Engineer: A glutamine in a loop of our target, a STAS domain-containing protein from Acetobacteraceae, hydrogen-bonds to three residues of the starting antibody Fv.

Target: MAEAVQGGSPLISLPQRLDTSAAAELKALLLEETGAAEGAVPLLDASEVDYVGGLCLQLLLASGLKVGPCSEKAAEAFALFGVQQQLLEAMDEKESRHDG

Starting Fv: VH: QVQLTESGPGLVAPSQSLSITCTVSGFLLSHYSMHWVRQPPGKGLEWLVVIKHDDDKYYNSALKSRLSISKDNSKSQVFLKMNSLQTDDTAMYYCARMKVFDYWGQGTTLTVSS VL: DIELTQSPATLSVTPGDSVSLSCRASQSVGDSLHWYQQKSHESPRLLIKYVEYSMSGIPSRFSGSGSGTDFTLSINSVETEDFGMYFCQQTYSSPTTFGGGTKLEIK

Predicted starting complex, target first:
């Protein structure tokens, strides 16, 4: 048995622009990662996201995955749509994010 | 499957210009930022420039006067130009996707020599 | 520009050894510190994002830790395929910069 030392959950890199035209790519990405996950549950990497449209937001919510690293623009979008508690990693436990 | 491929001239004389092309597949340039990074032989990595999904461009300030970047989303191509080449511009030139570079091309070698 | 200093410059080890590679930033970069592997004649490969998060397909023997200015990439039980160069990258401040690298080589 090879014991693994895990530093954190695997990250799924999201497209920088999550508009309607990215929805098919995002859906395929999320389905593949959700269906294949047997180890640590992955986190979404939204650190380079510049825009989140409504359709892609619904896909993120439907995935059941949490966001780890998160850009200011993505966090603002999540707050404006009232979904930050559903998407962001536990804010009361992980209080600060050191994203540039 | 994501692929990035650089193509360029290989050997150029000093004071001339470099033009290299990155051709991508497996994703749309309208959804991702693309970067150029270089690596002189036996040395580390130097970031050059980014073109974002919306065509915004940001340059390494040390090289800004000599660099330009553009893309053609419909052809899935990103273009780098570098002017006034000198021998210390000799390096491997990579295109890479996103700011934390999750995919890289194989690189194209530029040698600047008389 | 934020300077990243990697040490040691070279690590000579036998397969099966466990090693730690150091990256130190000239100022705090928060958690915006990432690790790459580059084997001879290959492009860099992203291993670890944001200090500790492994990319898909990266062996579990690779892990990252650290905070502020001091960061470590750990490799438990080095395998022959792990020999090569390792670079850290900061994305806290533009321009993004890389460390000078640590060469992991067979003893």
């Amino acid at each position: 048995m090879a014991e693994a030392v895990q530093g954190g959950s695997p990250l799924i890199s999201l497209p920088q622009r999550l508009d309607t035209s990215a929805a098919a790519e995002l859906k395929a990405l999320l389905l593949e990662e959700t269906g294949a996950a047997e180890g640590a549950v992955p986190l979404l990497d939204a650190s380079e996201v510049d825009y989140v449209g409504g359709l892609c937001l619904q896909l993120l919510l439907a995935s059941g995955l949490k966001v780890g690293p998160c850009s200011e623009k993505a966090a603002e979008a999540f707050a404006l749509f009232g979904v930050q508690q559903q998407l962001l990693e536990a804010m009361d436990e992980k209080e600060s994010r050191h994203d540039g | 499957q994501v692929q990035l491929t650089e193509s360029g001239p290989g050997l150029v004389a000093p004071s001339q210009s470099l033009s290299i092309t990155c051709t991508v597949s497996g994703f749309l340039l309208s959804h991702y930022s693309m970067h150029w990074v270089r690596q002189p032989p036996g040395k580390g990595l130097e970031w050059l420039v980014v073109i974002k999904h919306d065509d915004d461009k940001y340059y390494n300030s040390a090289l800004k006067s000599r660099l330009s970047i553009s893309k053609d989303n419909s052809k899935s191509q990103v273009f780098l130009k570098m002017n006034s080449l000198q021998t210390d511009d000799t390096a491997m030139y990579y295109c890479a996707r996103m700011k934390v570079f999750d995919y890289w091309g194989q690189g194209t070698t530029l040698t600047v020599s008389s | 520009d934020i300077e990243l200093t990697q040490s040691p410059a070279t690590l000579s080890v036998t397969p099966g050894d466990s090693v730690s590679l150091s990256c130190r930033a000239s100022q705090s970069v928060g958690d915006s510190l990432h690790w790459y592997q580059q084997k001879s004649h290959e492009s860099p490969r992203l291993l670890i994002k944001y200090v500790e998060y492994s990319m898909s397909g990266i062996p579990s023997r690779f892990s990252g830790s650290g905070s502020g200015t001091d960061f470590t990439l750990s490799i438990n039980s080095v395998e022959t395929e792990d020999f090569g160069m390792y670079f850290c990258q900061q994305t806290y401040s533009s321009p993004t910069t890389f460390g000078g690298g640590t060469k992991l080589e067979i003893k």

Analyst: That is Q16, numbering sequentially along each chain; residues without a heavy-chain or light-chain label are the target's. Every structure and effect on binding here is a computational judgment, not a measurement.

Engineer: Do heavy-chain H53->R, M98->E and V100->S strengthen binding? The histidine touches Q16, R17 and D50, the others E48.

Analyst: No, predicted binding gets much weaker, with no reliable pose. Placing glutamate beside E48 may contribute.

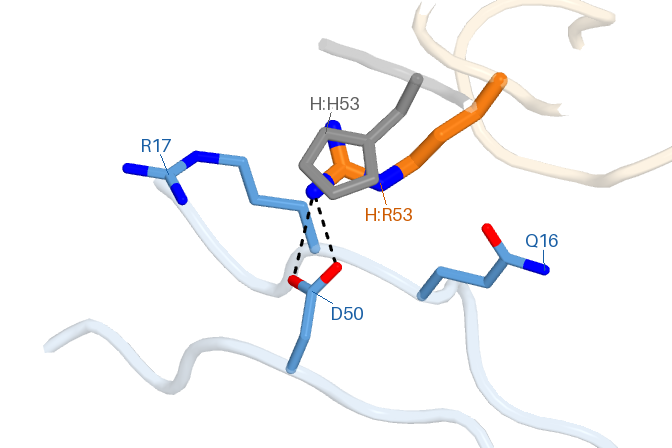
Heavy-chain H53->R near Q16, R17 and D50, with old side chains gray, new ones orange and target residues blue. The close-ups each come from a single predicted structure, whose polar contacts are dashed; the text goes by what most predictions agree on, which may be fewer bonds.

Engineer: Tell me if heavy-chain M98->K with light-chain E52->K and S54->H compromises binding. Methionine meets E48, glutamate bonds backbone-to-backbone with G8, and serine grazes S9 through L11.

Analyst: It doesn't; predicted binding strengthens, making this the baseline. Heavy-chain K98 hydrogen-bonds to S13 and the L14 backbone beside acidic E48. Light-chain H54 bonds to the G7 and L11 backbones, while light-chain K52 loses the G8 bond. The added bonds probably outweigh those lost.

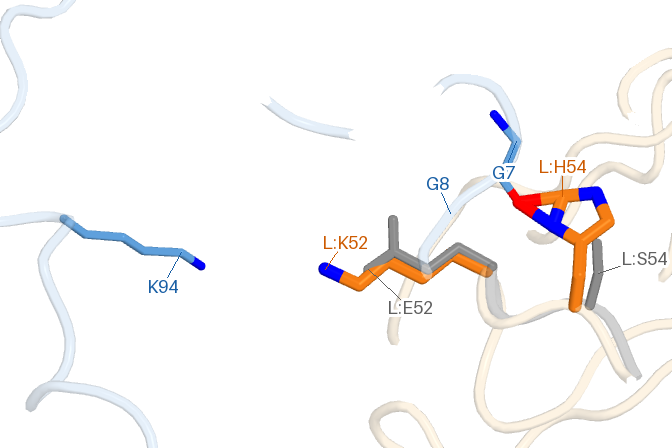
Light-chain S54->H and E52->K near G7 and G8.

Engineer: Gain, loss or no change from light-chain K49->E and Y53->R? Lysine salt-bridges D45; tyrosine rests against L11, L43 and P69.

Analyst: A large predicted loss. The pose shifts, glutamate faces D45, and arginine leaves L43 and P69, suggesting repulsion and poorer hydrophobic packing.

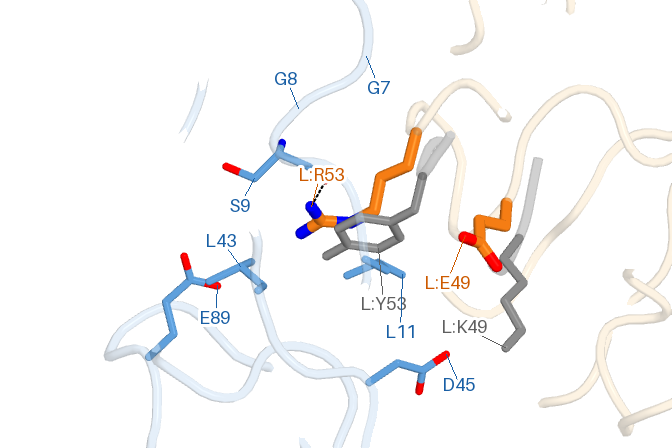
Light-chain Y53->R and K49->E near L11, L43 and D45.

Engineer: Do heavy-chain S33->P and V100->E strengthen binding? Serine hydrogen-bonds to Q16, valine's backbone to E48.

Analyst: No, predicted binding is far weaker, and placement is uncertain. Proline lacks serine's hydrogen-bond donors, and glutamate may repel E48.

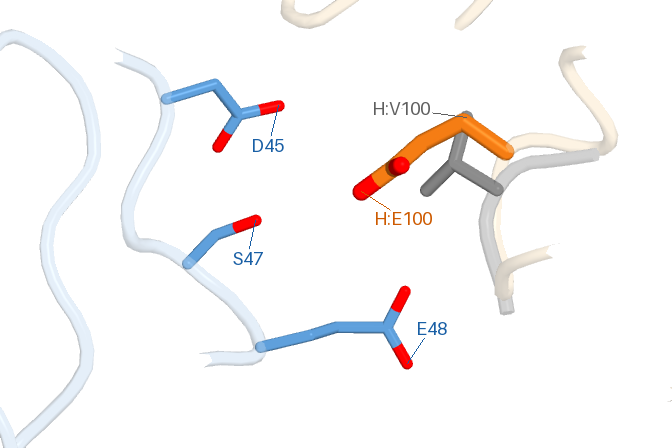
Heavy-chain V100->E near D45, S47 and E48.

Engineer: Tell me if heavy-chain Y32->W with light-chain H54->Q compromises binding. Tyrosine contacts P15 and E25; histidine bonds to G7 and L11.

Analyst: Yes, modelled binding is compromised. Tryptophan keeps the E25 bond, but glutamine only skims the target and heavy-chain K98 loses its S13 and L14 bonds, plausibly explaining the drop.

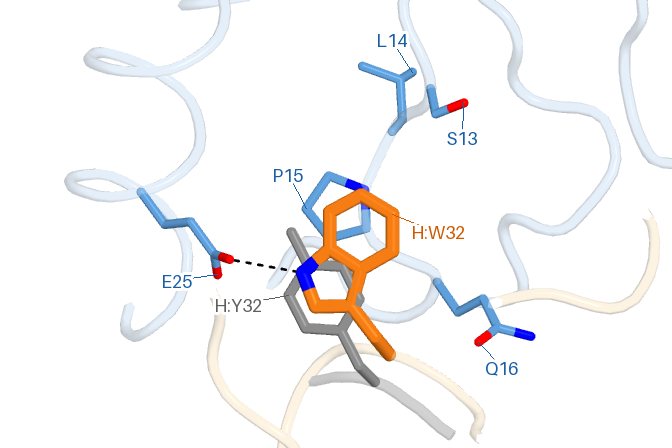
Heavy-chain Y32->W near L14, P15 and E25.

Engineer: Gain, loss or no change from heavy-chain R97->S and light-chain H54->S? Arginine brushes S13; histidine holds G7 and L11.

Analyst: A large computed loss, without a dependable pose. Losing histidine's bonds or arginine's possible support of its own loop could be responsible.

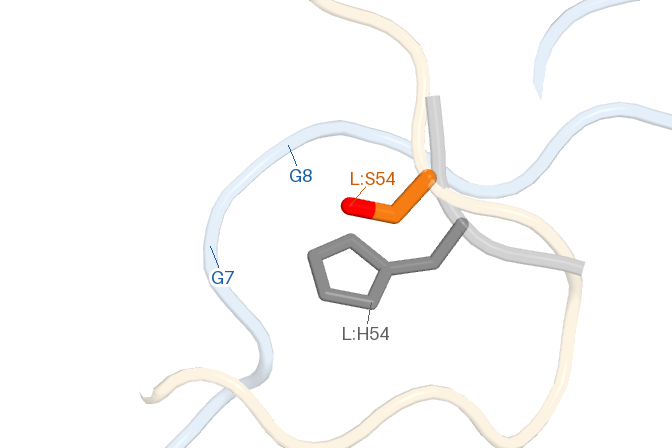
Light-chain H54->S near G7 and G8.

Engineer: Do heavy-chain L28->S and light-chain V29->I strengthen binding? Neither original residue consistently touches the target.

Analyst: Yes, predicted binding strengthens, and this mutant becomes the baseline. Serine just reaches E25 and isoleucine makes no lasting contact, so the contacts don't explain it.

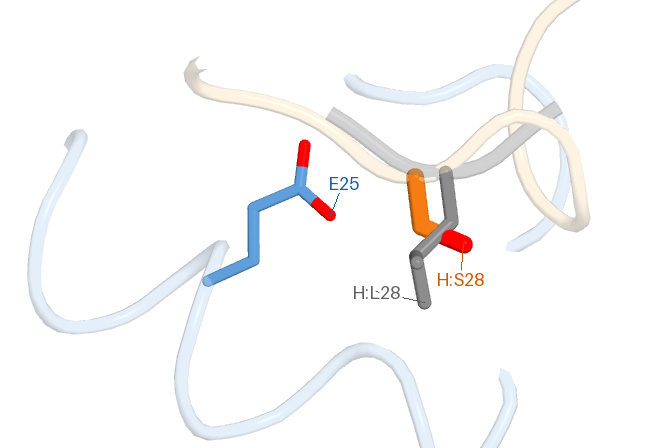
Heavy-chain L28->S near E25.

Engineer: Tell me if heavy-chain H31->W and S33->T with light-chain H54->F compromise binding. The first bonds to Q16, R17, S21 and E25, the second to Q16, the third to G7 and L11.

Analyst: Yes, severely, in the prediction. Tryptophan trades the E25 bond for one to D19, threonine retains Q16, and phenylalanine drops the G7 bond. These modest differences hardly explain so large a fall.

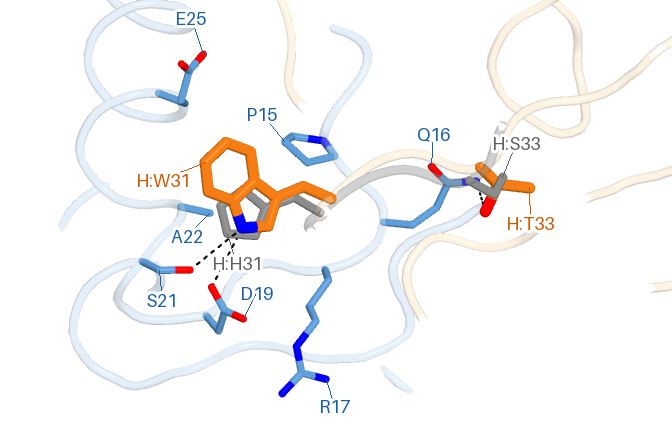
Heavy-chain H31->W and S33->T near Q16, D19 and E25.

Engineer: Gain, loss or no change from heavy-chain Y32->G and V100->Y with light-chain Y50->F? The first touches P15 and E25, the second E48, the third S47 and P69.

Analyst: A large predicted loss, with no trustworthy pose. Stripping the ring from P15 or crowding E48 may be the cause.

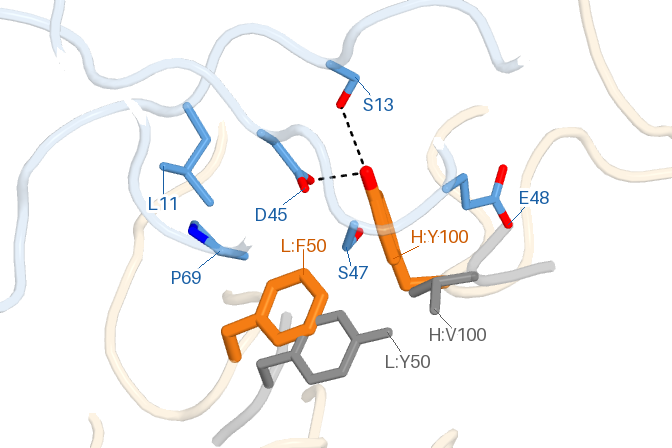
Light-chain Y50->F and heavy-chain V100->Y near S47, E48 and P69.

Engineer: Do heavy-chain S28->T and D102->G strengthen binding? Serine grazes E25; aspartate hydrogen-bonds to S13.

Analyst: No, computed binding gets much weaker. Threonine still grazes E25, but heavy-chain positions 102 and 98 both lose their S13 bonds. Light-chain K49 gains one, apparently too little to repair that network.

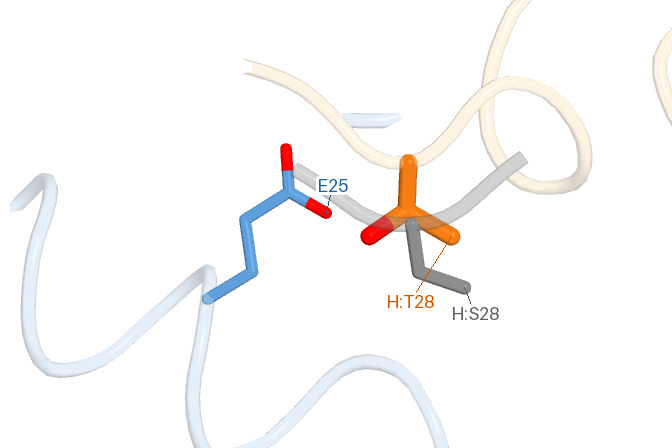
Heavy-chain S28->T near E25.

Engineer: Tell me if heavy-chain Y32->N and H53->E compromise binding. Tyrosine meets P15 and E25; histidine lies against R17 and bonds to D50.

Analyst: Yes, predicted binding suffers greatly. Asparagine scarcely reaches its neighbours and glutamate sits near D50, so lost packing and repulsion probably combine.

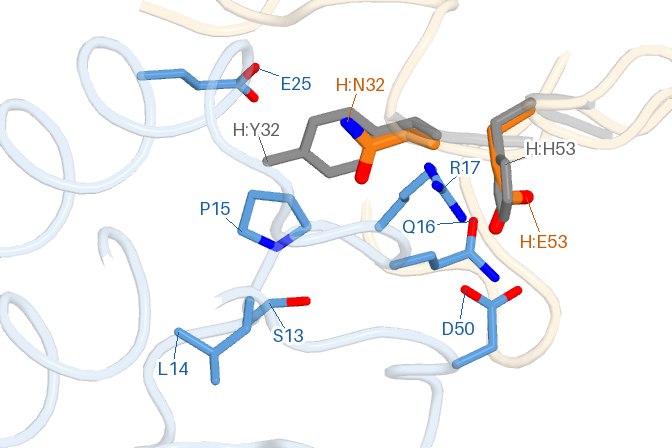
Heavy-chain H53->E and Y32->N near P15, E25 and D50.

Engineer: Gain, loss or no change from heavy-chain M34->I and K98->Q? Methionine has no stable contact; lysine engages S13, L14, Q16 and E48.

Analyst: A large modelled loss. Glutamine keeps only E48, and bonds elsewhere to E25, Q16 and L11 vanish. Lysine's reach and charge probably matter, though isoleucine could act indirectly.

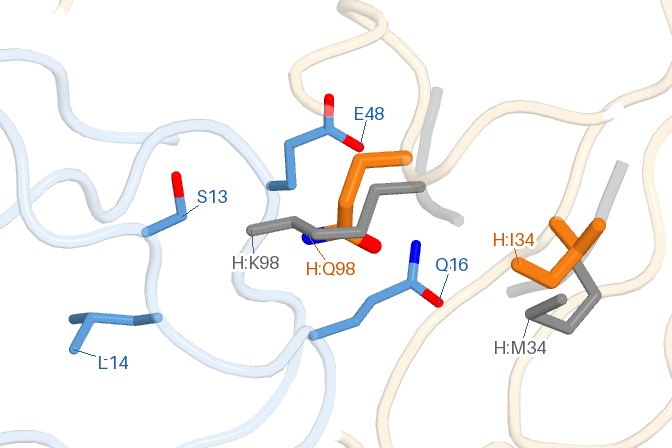
Heavy-chain K98->Q and M34->I near S13, L14, Q16 and E48.

Engineer: Do heavy-chain H53->Y and Y58->S strengthen binding? Histidine contacts R17 and D50; the outgoing tyrosine has no regular target partner.

Analyst: Yes, predicted binding strengthens, and both join the baseline. Heavy-chain Y53 keeps the D50 bond and adds packing against Q16, while light-chain D31 gains a salt bridge to target R97. The larger polar ring may fit better, though the serine, still off the interface, could contribute.

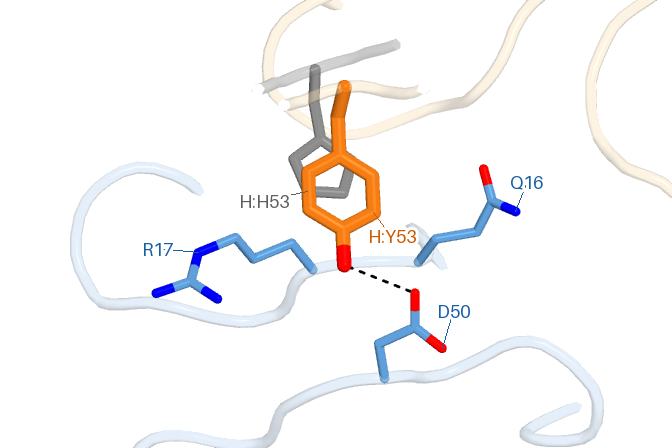
Heavy-chain H53->Y near Q16, R17 and D50.

Engineer: Tell me if heavy-chain F27->Y with light-chain Y50->Q compromises binding. Phenylalanine brushes E25; the light-chain tyrosine covers target S47, P69 and R97.

Analyst: No, predicted binding is about the same, and the baseline stays. Heavy-chain Y27 still brushes E25 and glutamine gives up most of the packing, suggesting it is dispensable.

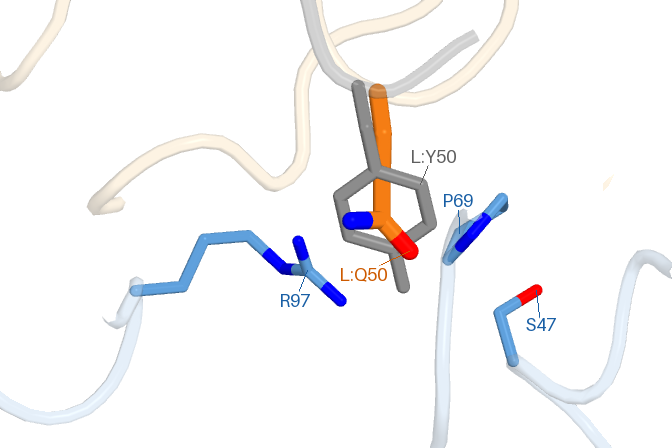
Light-chain Y50->Q near target S47, P69 and R97.

Engineer: Gain, loss or no change from heavy-chain F27->Y and H31->D? Phenylalanine skims E25; histidine bonds to Q16, R17, S21 and E25.

Analyst: A large predicted loss. The pose shifts, and aspartate keeps only the Q16 bond. Since the previous mutant tolerates the same tyrosine, repulsion between aspartate and E25 is the likelier cause.

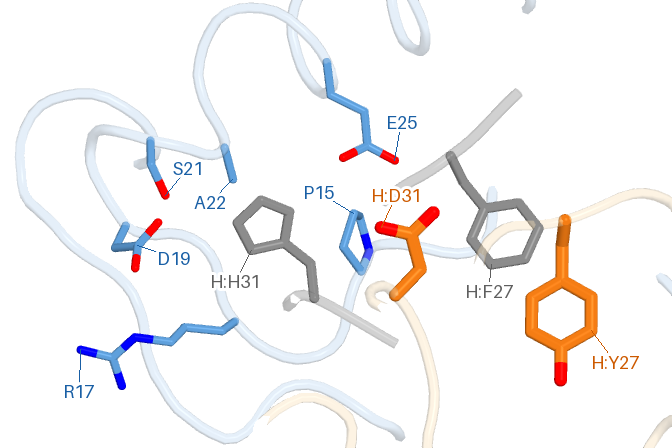
Heavy-chain H31->D and F27->Y near R17, S21 and E25.

Engineer: Do heavy-chain F27->I and light-chain S32->L strengthen binding? The originals lightly touch target E25 and H98, respectively.

Analyst: No, expected binding gets weaker. Isoleucine still grazes E25, leucine leaves H98, and light-chain K49 loses a salt bridge to E48. The effect may be indirect.

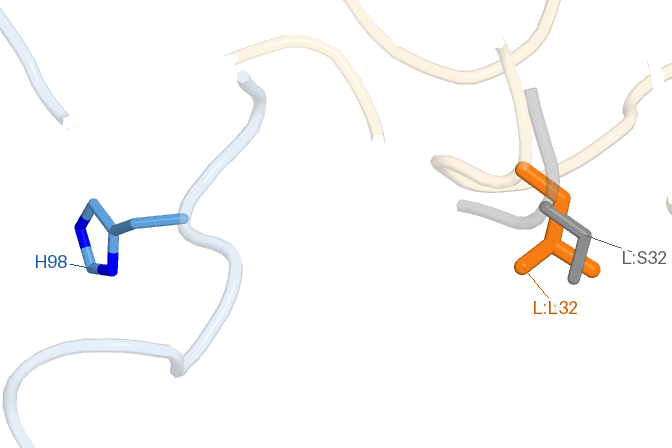
Light-chain S32->L near target H98.

Engineer: Which design comes out best?

Analyst: The one carrying heavy-chain L28->S, H53->Y, Y58->S and M98->K with light-chain V29->I, E52->K and S54->H. Its interface is confidently modelled, and its predicted binding is far better than the start's.

Final Fv: VH: QVQLTESGPGLVAPSQSLSITCTVSGFSLSHYSMHWVRQPPGKGLEWLVVIKYDDDKSYNSALKSRLSISKDNSKSQVFLKMNSLQTDDTAMYYCARKKVFDYWGQGTTLTVSS VL: DIELTQSPATLSVTPGDSVSLSCRASQSIGDSLHWYQQKSHESPRLLIKYVKYHMSGIPSRFSGSGSGTDFTLSINSVETEDFGMYFCQQTYSSPTTFGGGTKLEIK

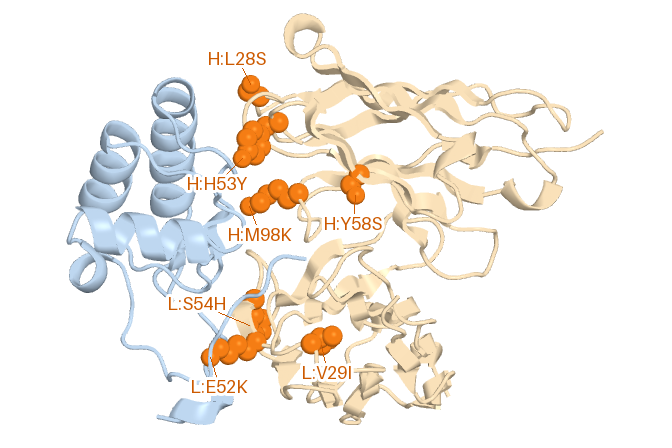
The final complex, with the target pale blue, the binder pale orange and changed side chains as orange spheres.

Engineer: What does this target want from a binder?

Analyst: The predictions favor polar rings at heavy-chain H31, Y32 and Y53, which line the L14 to R17 loop and hydrogen-bond to E25 or D50. Small, polar heavy-chain S33 holds Q16, long, positive heavy-chain K98 joins heavy-chain D102 at S13, and the backbones of heavy-chain K99 and V100 grip E48. They also favor positive light-chain K49 beside D45 and E48, aromatic light-chain Y53 over L11 and L43, and hydrogen-bonding light-chain H54 along the G7 to L11 backbone.

They disfavor acidic side chains facing E25, D45, E48 or D50, shrinking heavy-chain Y32, and breaking the S13 network. Every mutant combines replacements, so these individual preferences remain inferences.